# Fitting a Minibinder to Ornithine Decarboxylase Antizyme: A Residue-by-Residue Study

The target is an ornithine decarboxylase antizyme from Agaricomycotina, possibly one domain of it. The binder is an 89-residue minibinder. Structures and outcomes alike are computed here: every statement about binding is a model's prediction, and none has been measured.

The site poses a mixed chemical problem. One target strand, V4 to A14, offers backbone groups for pairing, with the charged residues K7 and E9 among greasy neighbours. Beside it lie a helical face (C37, A40, L41, L44), with acidic E36 and E43 close by, and a loop carrying F85, P86 and V87. A binder must satisfy the strand's backbone, cover the greasy surface and place its charges sensibly.

Target sequence: MEGVSAKWEGAVLALPGRERALYVDGAGVENVHLKECIVALLELADEHLSCTSLVICLPKAAPDLGEILHAMMYVGGQVVTRPPFPVAGEYILVGIGL

Starting binder sequence: MKEERKEERRELARELLSDPELREIIRLFLEAFGEAAKEILDDEDGEIFPISLEMTFDKNGELVRIRARMAKADGESVETVEWRREDLQ

Predicted starting complex, target first:
Amino acid sequence: MEGVSAKWEGAVLALPGRERALYVDGAGVENVHLKECIVALLELADEHLSCTSLVICLPKAAPDLGEILHAMMYVGGQVVTRPPFPVAGEYILVGIGL
Amino acid sequence: MKEERKEERRELARELLSDPELREIIRLFLEAFGEAAKEILDDEDGEIFPISLEMTFDKNGELVRIRARMAKADGESVETVEWRREDLQ
């Protein structure tokens, strides 16, 4: 079988005096290998983007929310209950420290 | 010095909004962060670098590569960085 590509979107956010973080849009996640993708994103963020954390942005209404949360917590993720700035109420943030 | 960085951030934001691929990334960021994203651009000397991640999987469905395209701080270029599975390096 030939390789299949998926496109994910995000942003690197850098604030003076705060952690540099890779934020990834979790709404478009379609891959059954979610844990493997998260581990690779952690490595990318750390080794190539100079980030100290990874944050996945998830719509609360996402059909796969529970599966995504389970995968994130399996690799050490935690729900961000008090983000450092306001976040639209339709979203939940799950963060992983590097 | 900080005023110069604020102006640079505004120019970067205008350029990103004109690129369709990067505009979608900024739309996502603004939907998720709204007021905070605006505040970062205006008040805290923060930088936002939209990034596109292409993930490639092998015949078994295992991830082999992430290719990341990120806008650089100069606002004129896109940096490409790559993660590859260790057994392929």

The starting binder lays its strand 1 along the target strand, its helix 2 over the K7, E9 and F85 region, and its strands 2 and 3 near the target's helices. It is the first reference. Each trial is compared with the current reference, which is replaced only when a trial is predicted to do better.

## I51→V with K59→E

Problem: Binder I51, in strand 1, lies on target G10, A11, L22 and L49. Binder K59, in a loop, touches target M1. Would ordering I51→V with K59→E give a better binder than the reference?

Solution: No, an equivalent binder is predicted, so the reference stays. V51 keeps its backbone hydrogen bond with target G10 but covers only A11, and E59 nearly loses M1. The shared backbone bond may help offset the smaller side chain.

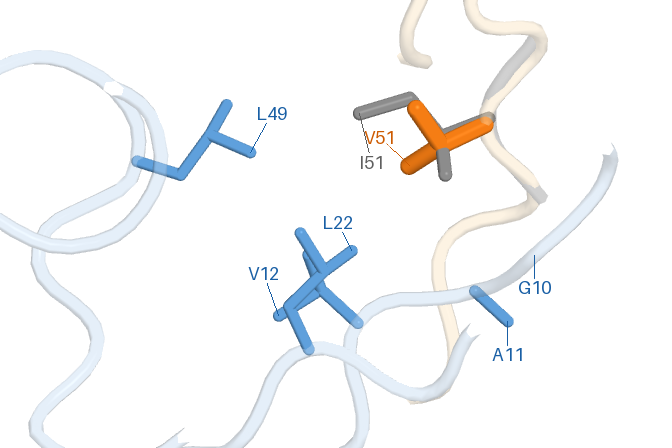
Close-up of I51→V, with the old side chain gray, the new one orange and target residues G10, A11, V12, L22 and L49 blue. These views use one predicted model apiece and draw its polar contacts as dashes; the text follows the consensus of the predictions, so the two can differ.

## E24→R, A32→I and G46→N

Problem: Binder E24 and A32 are in helix 2, and G46 is in the loop before strand 1. E24 has no steady target contact, A32 bonds through its backbone to target A88, and G46 only grazes A14, L15 and P16. How would these changes affect engagement with the target?

Solution: They are predicted to strengthen it, and this design becomes the reference. R24 forms a salt bridge with target E9, I32 covers C57 and Y91 while keeping the A88 bond, and N46 rests on L15. Opposite charge and added greasy surface plausibly help, but the trial cannot divide the credit.

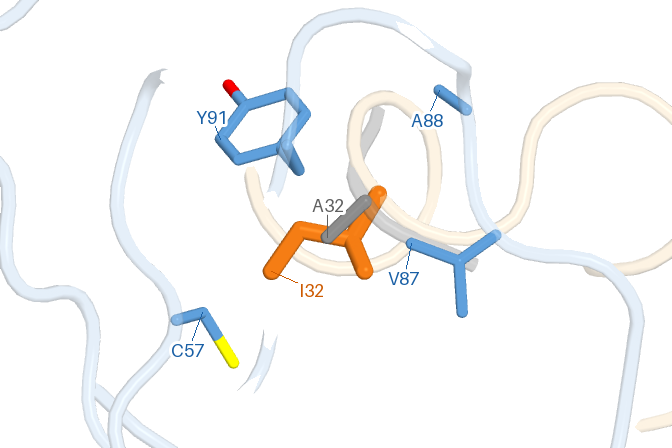
Close-up of A32→I, with target residues C57, V87, A88 and Y91 drawn.

## E31→K, N46→S and L63→S

Problem: In the reference, binder E31 (helix 2) hydrogen-bonds to target Y91, N46 (loop) rests on L15, and L63 (loop) covers C37. Would E31→K, N46→S and L63→S tighten or loosen the grip on the target?

Solution: Loosen it, by prediction; the reference stays. K31 and S46 keep only faint contact, and S63 has no steady partner. Shorter, more polar serines probably cover less greasy surface, though the three changes are not separated.

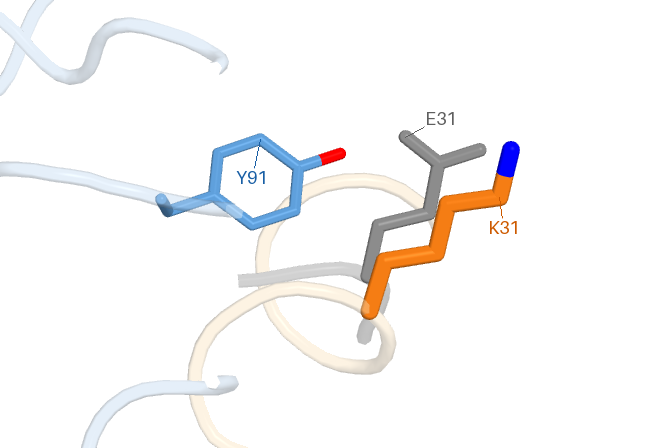
Close-up of E31→K, with target residue Y91 drawn.

## E47→D with E82→V

Problem: Binder E47 opens strand 1 with a backbone hydrogen bond to target A14. Binder E82, in strand 3, uses its backbone to bond with H48. Should the E47→D, E82→V variant be considered a downgrade from the reference?

Solution: No, it is predicted to be essentially a lateral move, and the reference stays. D47 keeps the A14 bond, as expected of a contact made by the backbone. V82 loses the H48 bond and neighbouring W83 loses L44, yet the prediction shows no clear cost.

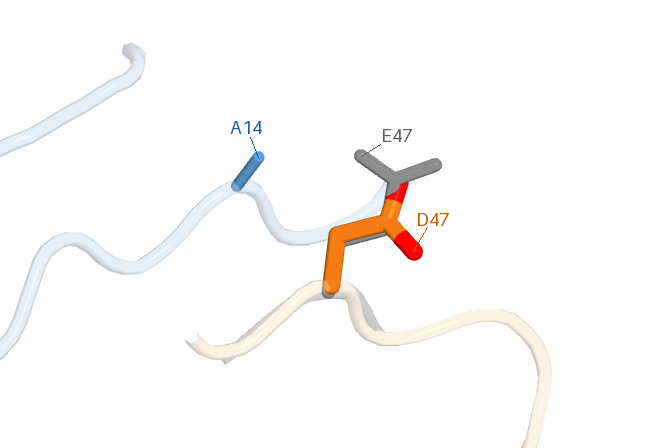
Close-up of E47→D, with target residue A14 drawn.

## L53→W

Problem: Binder L53, mid-strand 1, pairs by backbone with target W8 and covers W8 and L41. Before L53→W goes on the order sheet: does it hurt binding to the target?

Solution: No, it is predicted to be essentially neutral, so the reference stays. W53 keeps the backbone pairing and spreads over W8, E9, G10, L22, V24, L41 and L44. Elsewhere, binder I51 loses G10 and N60 loses its bond to H33. Those losses may offset the larger aromatic surface.

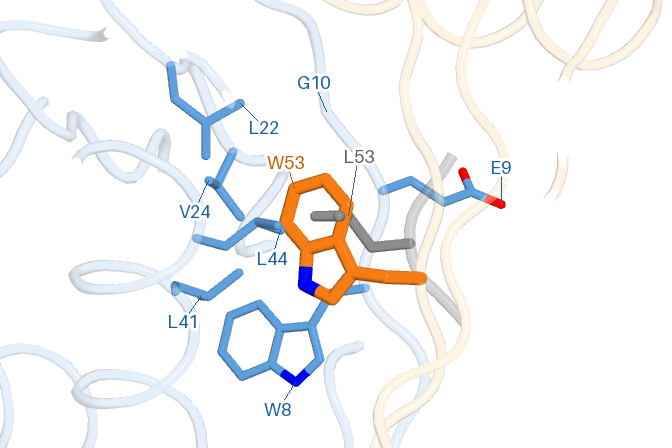
Close-up of L53→W, with target residues W8, E9, G10, L22, V24, L41 and L44 drawn.

## D45→I with F57→L

Problem: Binder D45, in the loop before strand 1, lightly touches target A14 and P16. Binder F57, near the end of strand 1, pairs with V4 and covers N31 and C37. Is D45→I with F57→L likely to strengthen binding?

Solution: No, it is probably neutral, and the reference stays. I45 finds no steady partner. L57 keeps the V4 backbone bond but exchanges N31 and C37 for H33. One greasy side chain replacing another may explain the small effect at 57.

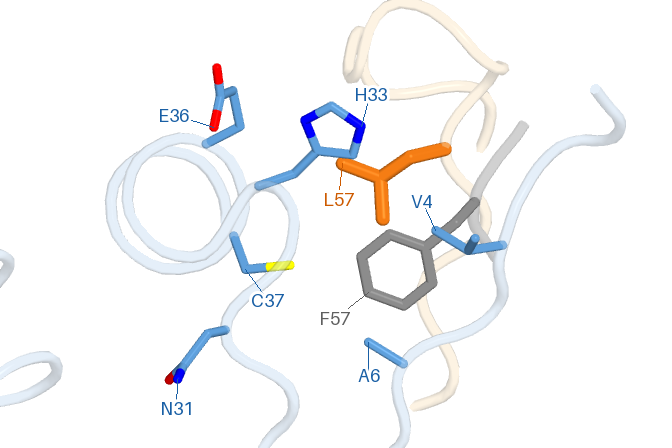
Close-up of F57→L, with target residues V4, A6, N31, H33, E36 and C37 drawn.

## L28→R, F33→Y and F49→L

Problem: Binder L28 and F33 are in helix 2, against target D25 and against F85 and V87 respectively. Binder F49, in strand 1, pairs with and covers V12. Would ordering L28→R, F33→Y and F49→L give a better binder than the reference?

Solution: No, the model expects an equivalent one, and the reference stays. R28 gains a salt bridge with D25, Y33 adds Y23 to its contacts, and L49 retains V12. Binder E31, however, loses Y91. The combined result does not show what each change contributes.

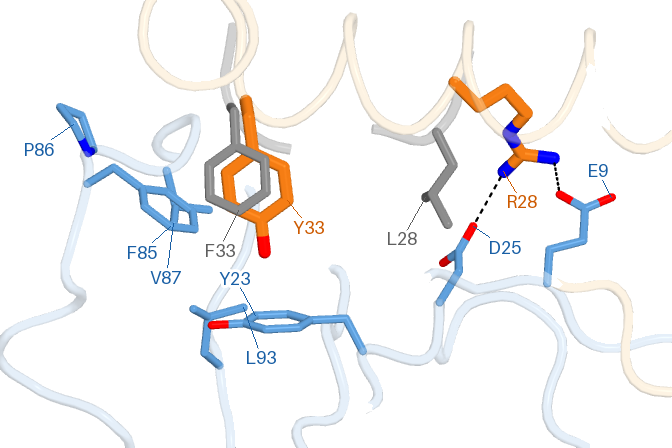
Close-up of F33→Y and L28→R, with target residues E9, Y23, D25, F85, P86, V87 and L93 drawn.

## I66→L

Problem: Binder I66, in strand 2, covers target A40 and L41 on the helical face. How would I66→L change the binder's engagement with the target?

Solution: It is predicted to leave engagement unchanged, so the reference stays. L66 moves its contact to L44. Isoleucine and leucine are similar in size and greasiness, which fits a lateral result.

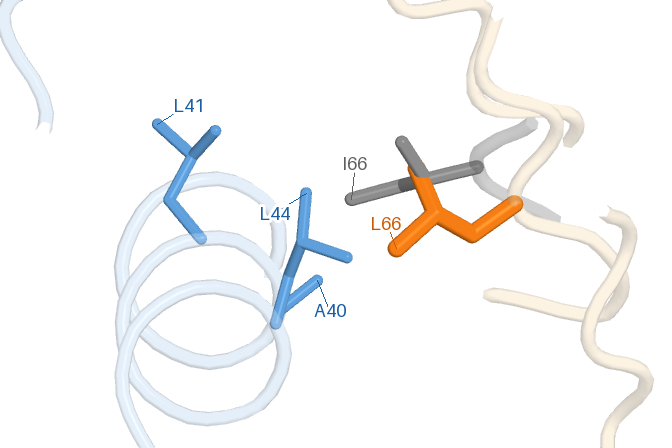
Close-up of I66→L, with target residues A40, L41 and L44 drawn.

## F33→M

Problem: Binder F33, in helix 2, lies against target F85 and V87. Would F33→M tighten or loosen the grip on the target?

Solution: Tighten it, by prediction, and this design becomes the reference. M33 keeps F85 and exchanges V87 for L13, while binder F29 and A36 gain G10 and P86. Methionine's flexible, greasy chain may suit this pocket better than a rigid ring. The gain comes even though binder E31 loses Y91.

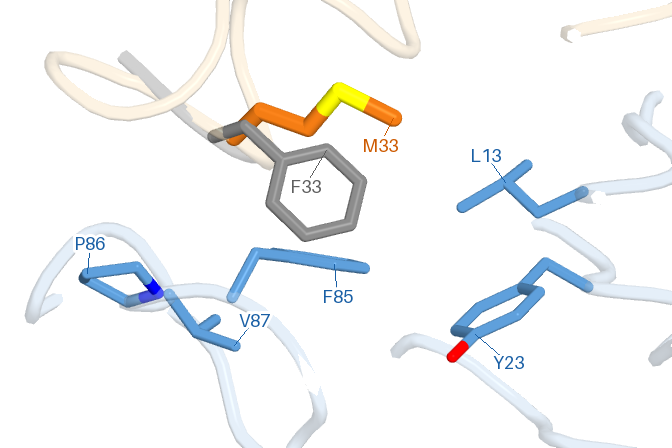
Close-up of F33→M, with target residues L13, Y23, F85, P86 and V87 drawn.

## I32→V, I48→A and F49→L

Problem: Binder I32 (helix 2) covers target C57 and Y91. In strand 1, I48 covers L13 and F49 covers V12. Should the I32→V, I48→A, F49→L variant be considered a downgrade from the reference?

Solution: Yes, a downgrade is predicted, and the reference stays. V32 loses C57, A48 barely reaches L13, and L49 keeps only its backbone bond with V12. Three smaller side chains probably leave greasy surface less covered, but no single change can be blamed.

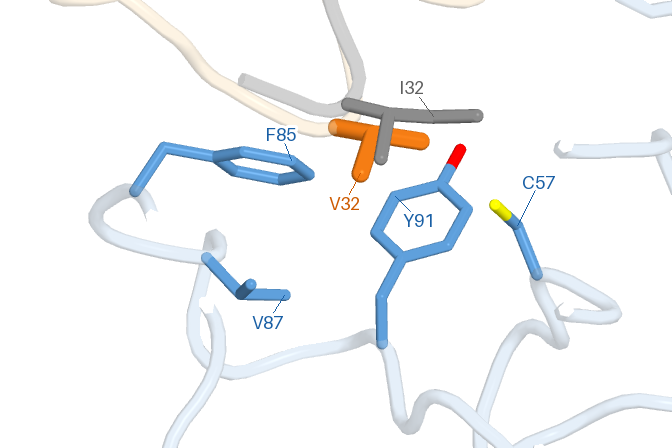
Close-up of I32→V, with target residues C57, F85, V87 and Y91 drawn.

## P50→D, L53→V and M55→R

Problem: All three binder residues are in strand 1. P50 grazes target G10 and A11, L53 pairs with W8 and covers L41, and M55 pairs with A6 and covers W8, C37 and L41. Before P50→D, L53→V and M55→R go on the order sheet: do they hurt binding to the target?

Solution: Yes, binding is predicted to suffer severely, and the reference stays. The model no longer places the binder reliably on the site, so the new contacts cannot be read. Introducing two charges along a largely greasy strand is a plausible cause, though L53→V is not separated from them.

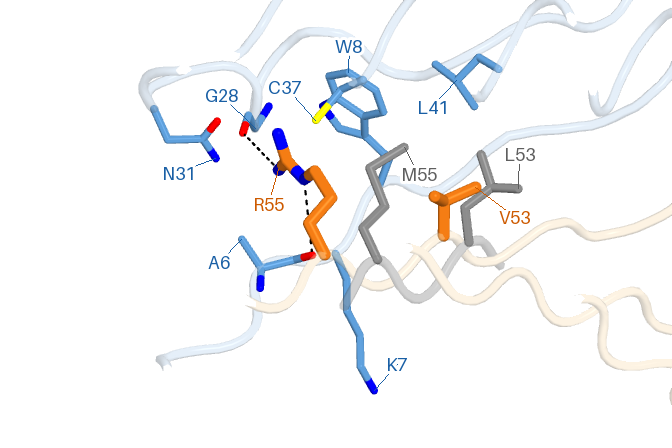
Close-up of M55→R and L53→V, with target residues A6, K7, W8, G28, N31, C37 and L41 drawn.

## F49→R

Problem: Binder F49, in strand 1, pairs by backbone with target V12 and covers its side chain. Is F49→R likely to strengthen binding?

Solution: No, it is probably neutral, and the reference stays. R49 keeps the backbone bond but gives up the greasy contact and sits near R20, a like charge. The retained backbone pairing may soften the cost.

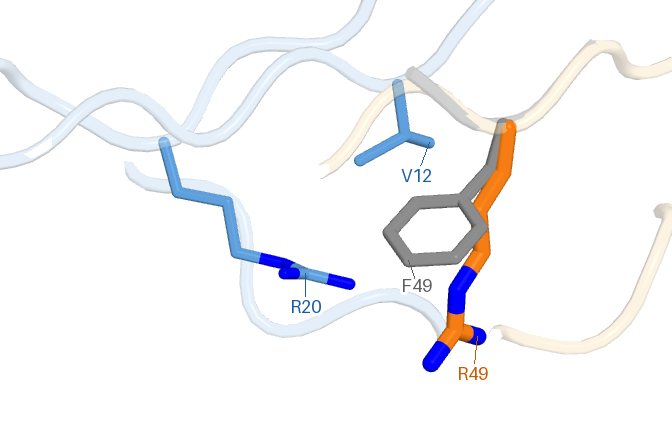
Close-up of F49→R, with target residues V12 and R20 drawn.

## N46→R, I51→G and L53→M

Problem: Binder N46, in the loop, rests on target L15. In strand 1, I51 covers G10, A11 and L49, and L53 covers W8 and L41. Would ordering N46→R, I51→G and L53→M give a better binder than the reference?

Solution: No, a far worse binder is predicted, and the reference stays. R46 gains P16, and M53 exchanges W8 side-chain contact for L44. G51 keeps only its backbone bond with G10. Removing an entire greasy side chain at 51 may contribute, but the changes arrive together.

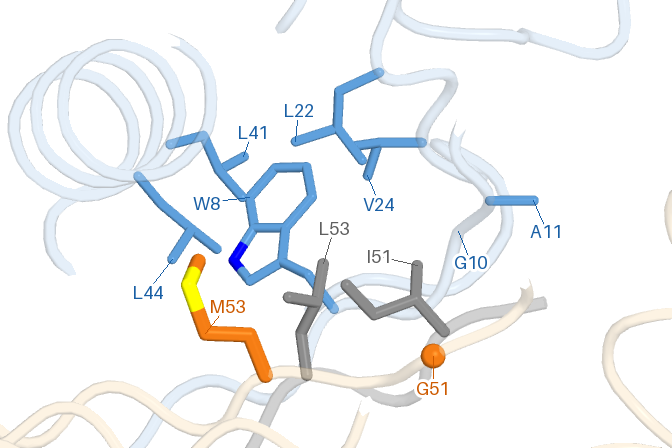
Close-up of L53→M and I51→G, with target residues W8, G10, A11, L22, V24, L41 and L44 drawn.

## I25→L with E47→L

Problem: Binder I25, in helix 2, lies on target E9 and G10. Binder E47, in strand 1, pairs by backbone with A14. How would I25→L with E47→L change the binder's engagement with the target?

Solution: It is predicted to weaken engagement, and the reference stays. L25 loses G10, L47 keeps the A14 bond, and binder M33 loses L13. These modest contact differences do not clearly explain the decline or assign it to either change.

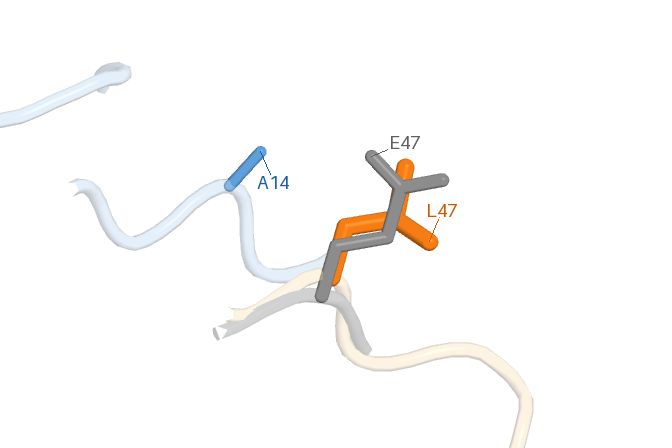
Close-up of E47→L, with target residue A14 drawn.

## L28→S with I40→M

Problem: Binder L28, in helix 2, touches target D25. Binder I40, in helix 3, covers F85. Would L28→S with I40→M tighten or loosen the grip on the target?

Solution: Tighten it, by prediction, and this design becomes the reference. S28 has no steady partner, while M40 keeps F85 and adds L15. Methionine's longer greasy chain may help here, but the trial does not isolate it from L28→S.

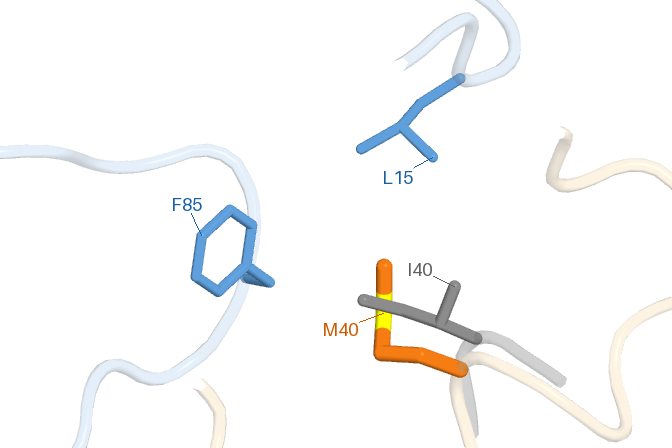
Close-up of I40→M, with target residues L15 and F85 drawn.

## I51→V, E79→I and V81→M

Problem: Binder I51 (strand 1) covers target G10, A11, L22 and L49. In strand 3, E79 has no steady contact and V81 covers H48. Should the I51→V, E79→I, V81→M variant be considered a downgrade from the reference?

Solution: Yes, a downgrade is predicted, and the reference stays. V51 keeps only its backbone bond with G10, I79 still finds no partner, and M81 loses H48. Less greasy coverage may matter, but the contributions remain mixed.

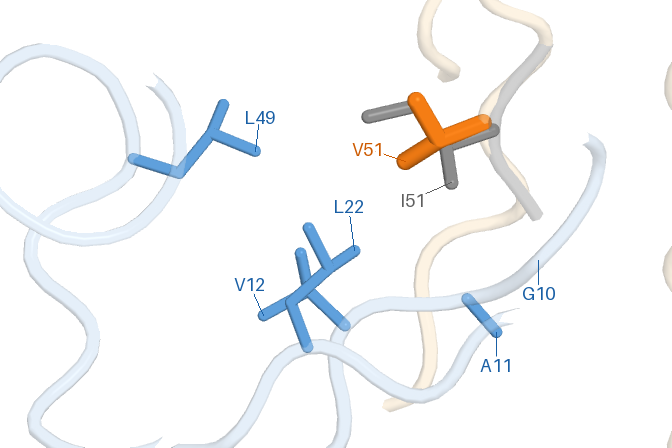
Close-up of I51→V, with target residues G10, A11, V12, L22 and L49 drawn.

## F29→M with V81→M

Problem: Binder F29, in helix 2, covers target G10, A11, L13 and Y23. Binder V81, in strand 3, covers H48. Before F29→M with V81→M goes on the order sheet: does it hurt binding to the target?

Solution: Yes, binding is predicted to suffer, and the reference stays. M29 keeps G10 and Y23 but loses A11 and L13, and M81 loses H48. The lost greasy contacts may explain the decline, without showing which change matters more.

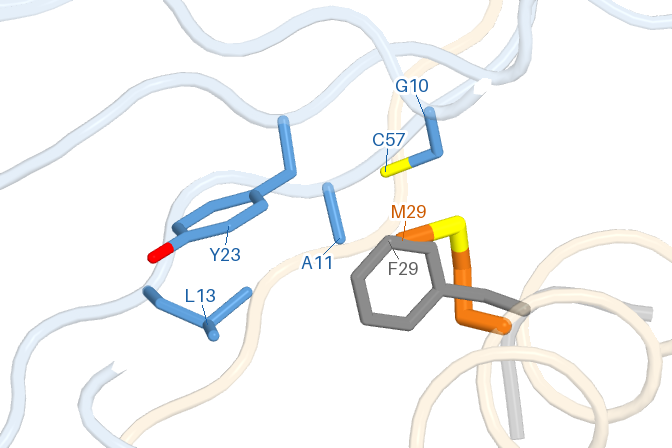
Close-up of F29→M, with target residues G10, A11, L13, Y23 and C57 drawn.

## K59→E with E79→I

Problem: Binder K59, in a loop, and E79, in strand 3, both lack steady target contacts in the reference. Is K59→E with E79→I likely to strengthen binding?

Solution: No, it is predicted to weaken it greatly, and the reference stays. E59 only grazes target M1 and E2, and I79 finds no partner. Elsewhere, binder E21 loses its salt bridge with K7, and I51 loses A11 and L22. The direct contacts do not explain so large a drop.

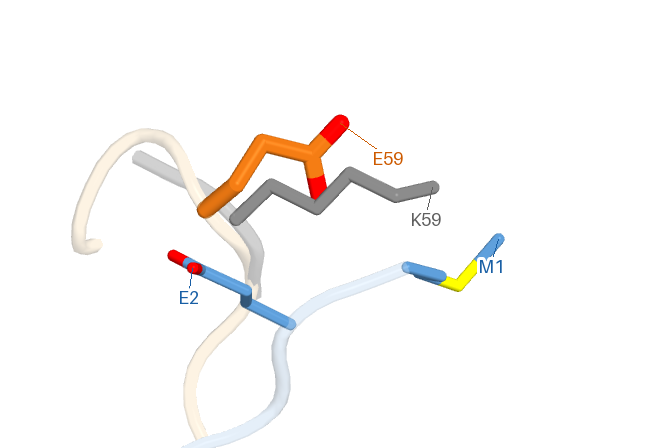
Close-up of K59→E, with target residues M1 and E2 drawn.

## F49→A with I51→V

Problem: Both binder residues are in strand 1. F49 pairs with and covers target V12; I51 pairs with G10 and covers G10, A11, L22 and L49. Would ordering F49→A with I51→V give a better binder than the reference?

Solution: No, an equivalent binder is predicted, and the reference stays. A49 loses the V12 side-chain contact, and V51 retains A11 and L22. Both backbone bonds persist, which may help explain the tolerance.

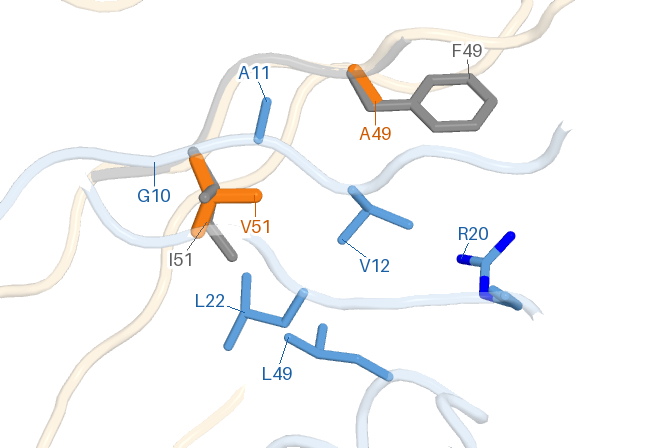
Close-up of I51→V and F49→A, with target residues G10, A11, V12, R20, L22 and L49 drawn.

## The overall best design

The design from the L28→S with I40→M trial remains the overall best, and is predicted to be far better than the start. It carries E24→R, L28→S, A32→I, F33→M, I40→M and G46→N.

Final binder sequence: MKEERKEERRELARELLSDPELRRIIRSFLEIMGEAAKEMLDDEDNEIFPISLEMTFDKNGELVRIRARMAKADGESVETVEWRREDLQ

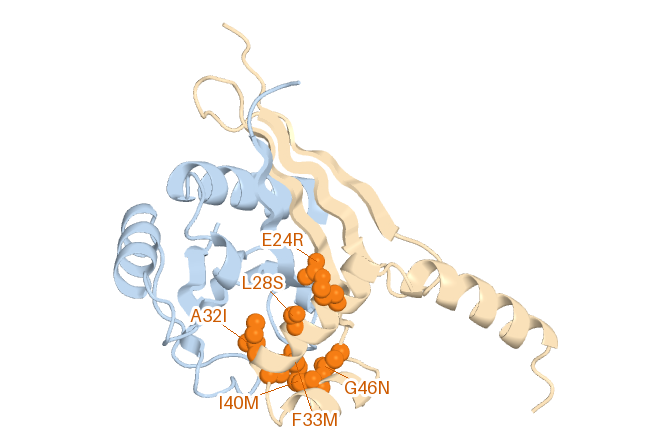
The whole final complex, with the target pale blue, the binder pale orange and side chains that differ from the start shown as orange spheres.

## What this target wants from a binder

The predictions favor a binder strand paired along target V4 to A14. Binder positions 47, 49, 51, 53, 55 and 57 supply that backbone pairing, but pairing alone is not enough: the I51→G trial keeps its bond at 51 and still falls far behind. Position 49 tolerates arginine alone, and alanine alongside I51→V. Position 51 accepts valine in two trials but not in a third with other changes, so a branched greasy side chain looks safer than glycine. At 53, leucine and tryptophan perform alike. Greasy M55 is worth keeping, since arginine there appears only in a severe failure, though with other changes.

On the helices, methionine at 33 has the clearest support, because it was changed alone. Methionine at 40, isoleucine at 32 against target C57 and Y91, and arginine at 24 facing E9 all belong to improved designs, but each arrived with company. Phenylalanine at 29 and valine at 81 also merit keeping, with the same doubt about their replacements. At 66, isoleucine and leucine serve equally.

In the loop before strand 1, asparagine at 46 is favored over the serine and arginine tried, though never in isolation. What to avoid, on these predictions, is charge within the greasy strand near 50 and 55, loss of several greasy side chains together, and isoleucine at 79, which appears in two declines without ever gaining a target contact. K59→E is less settled: it is neutral in one pairing and part of a steep loss in another.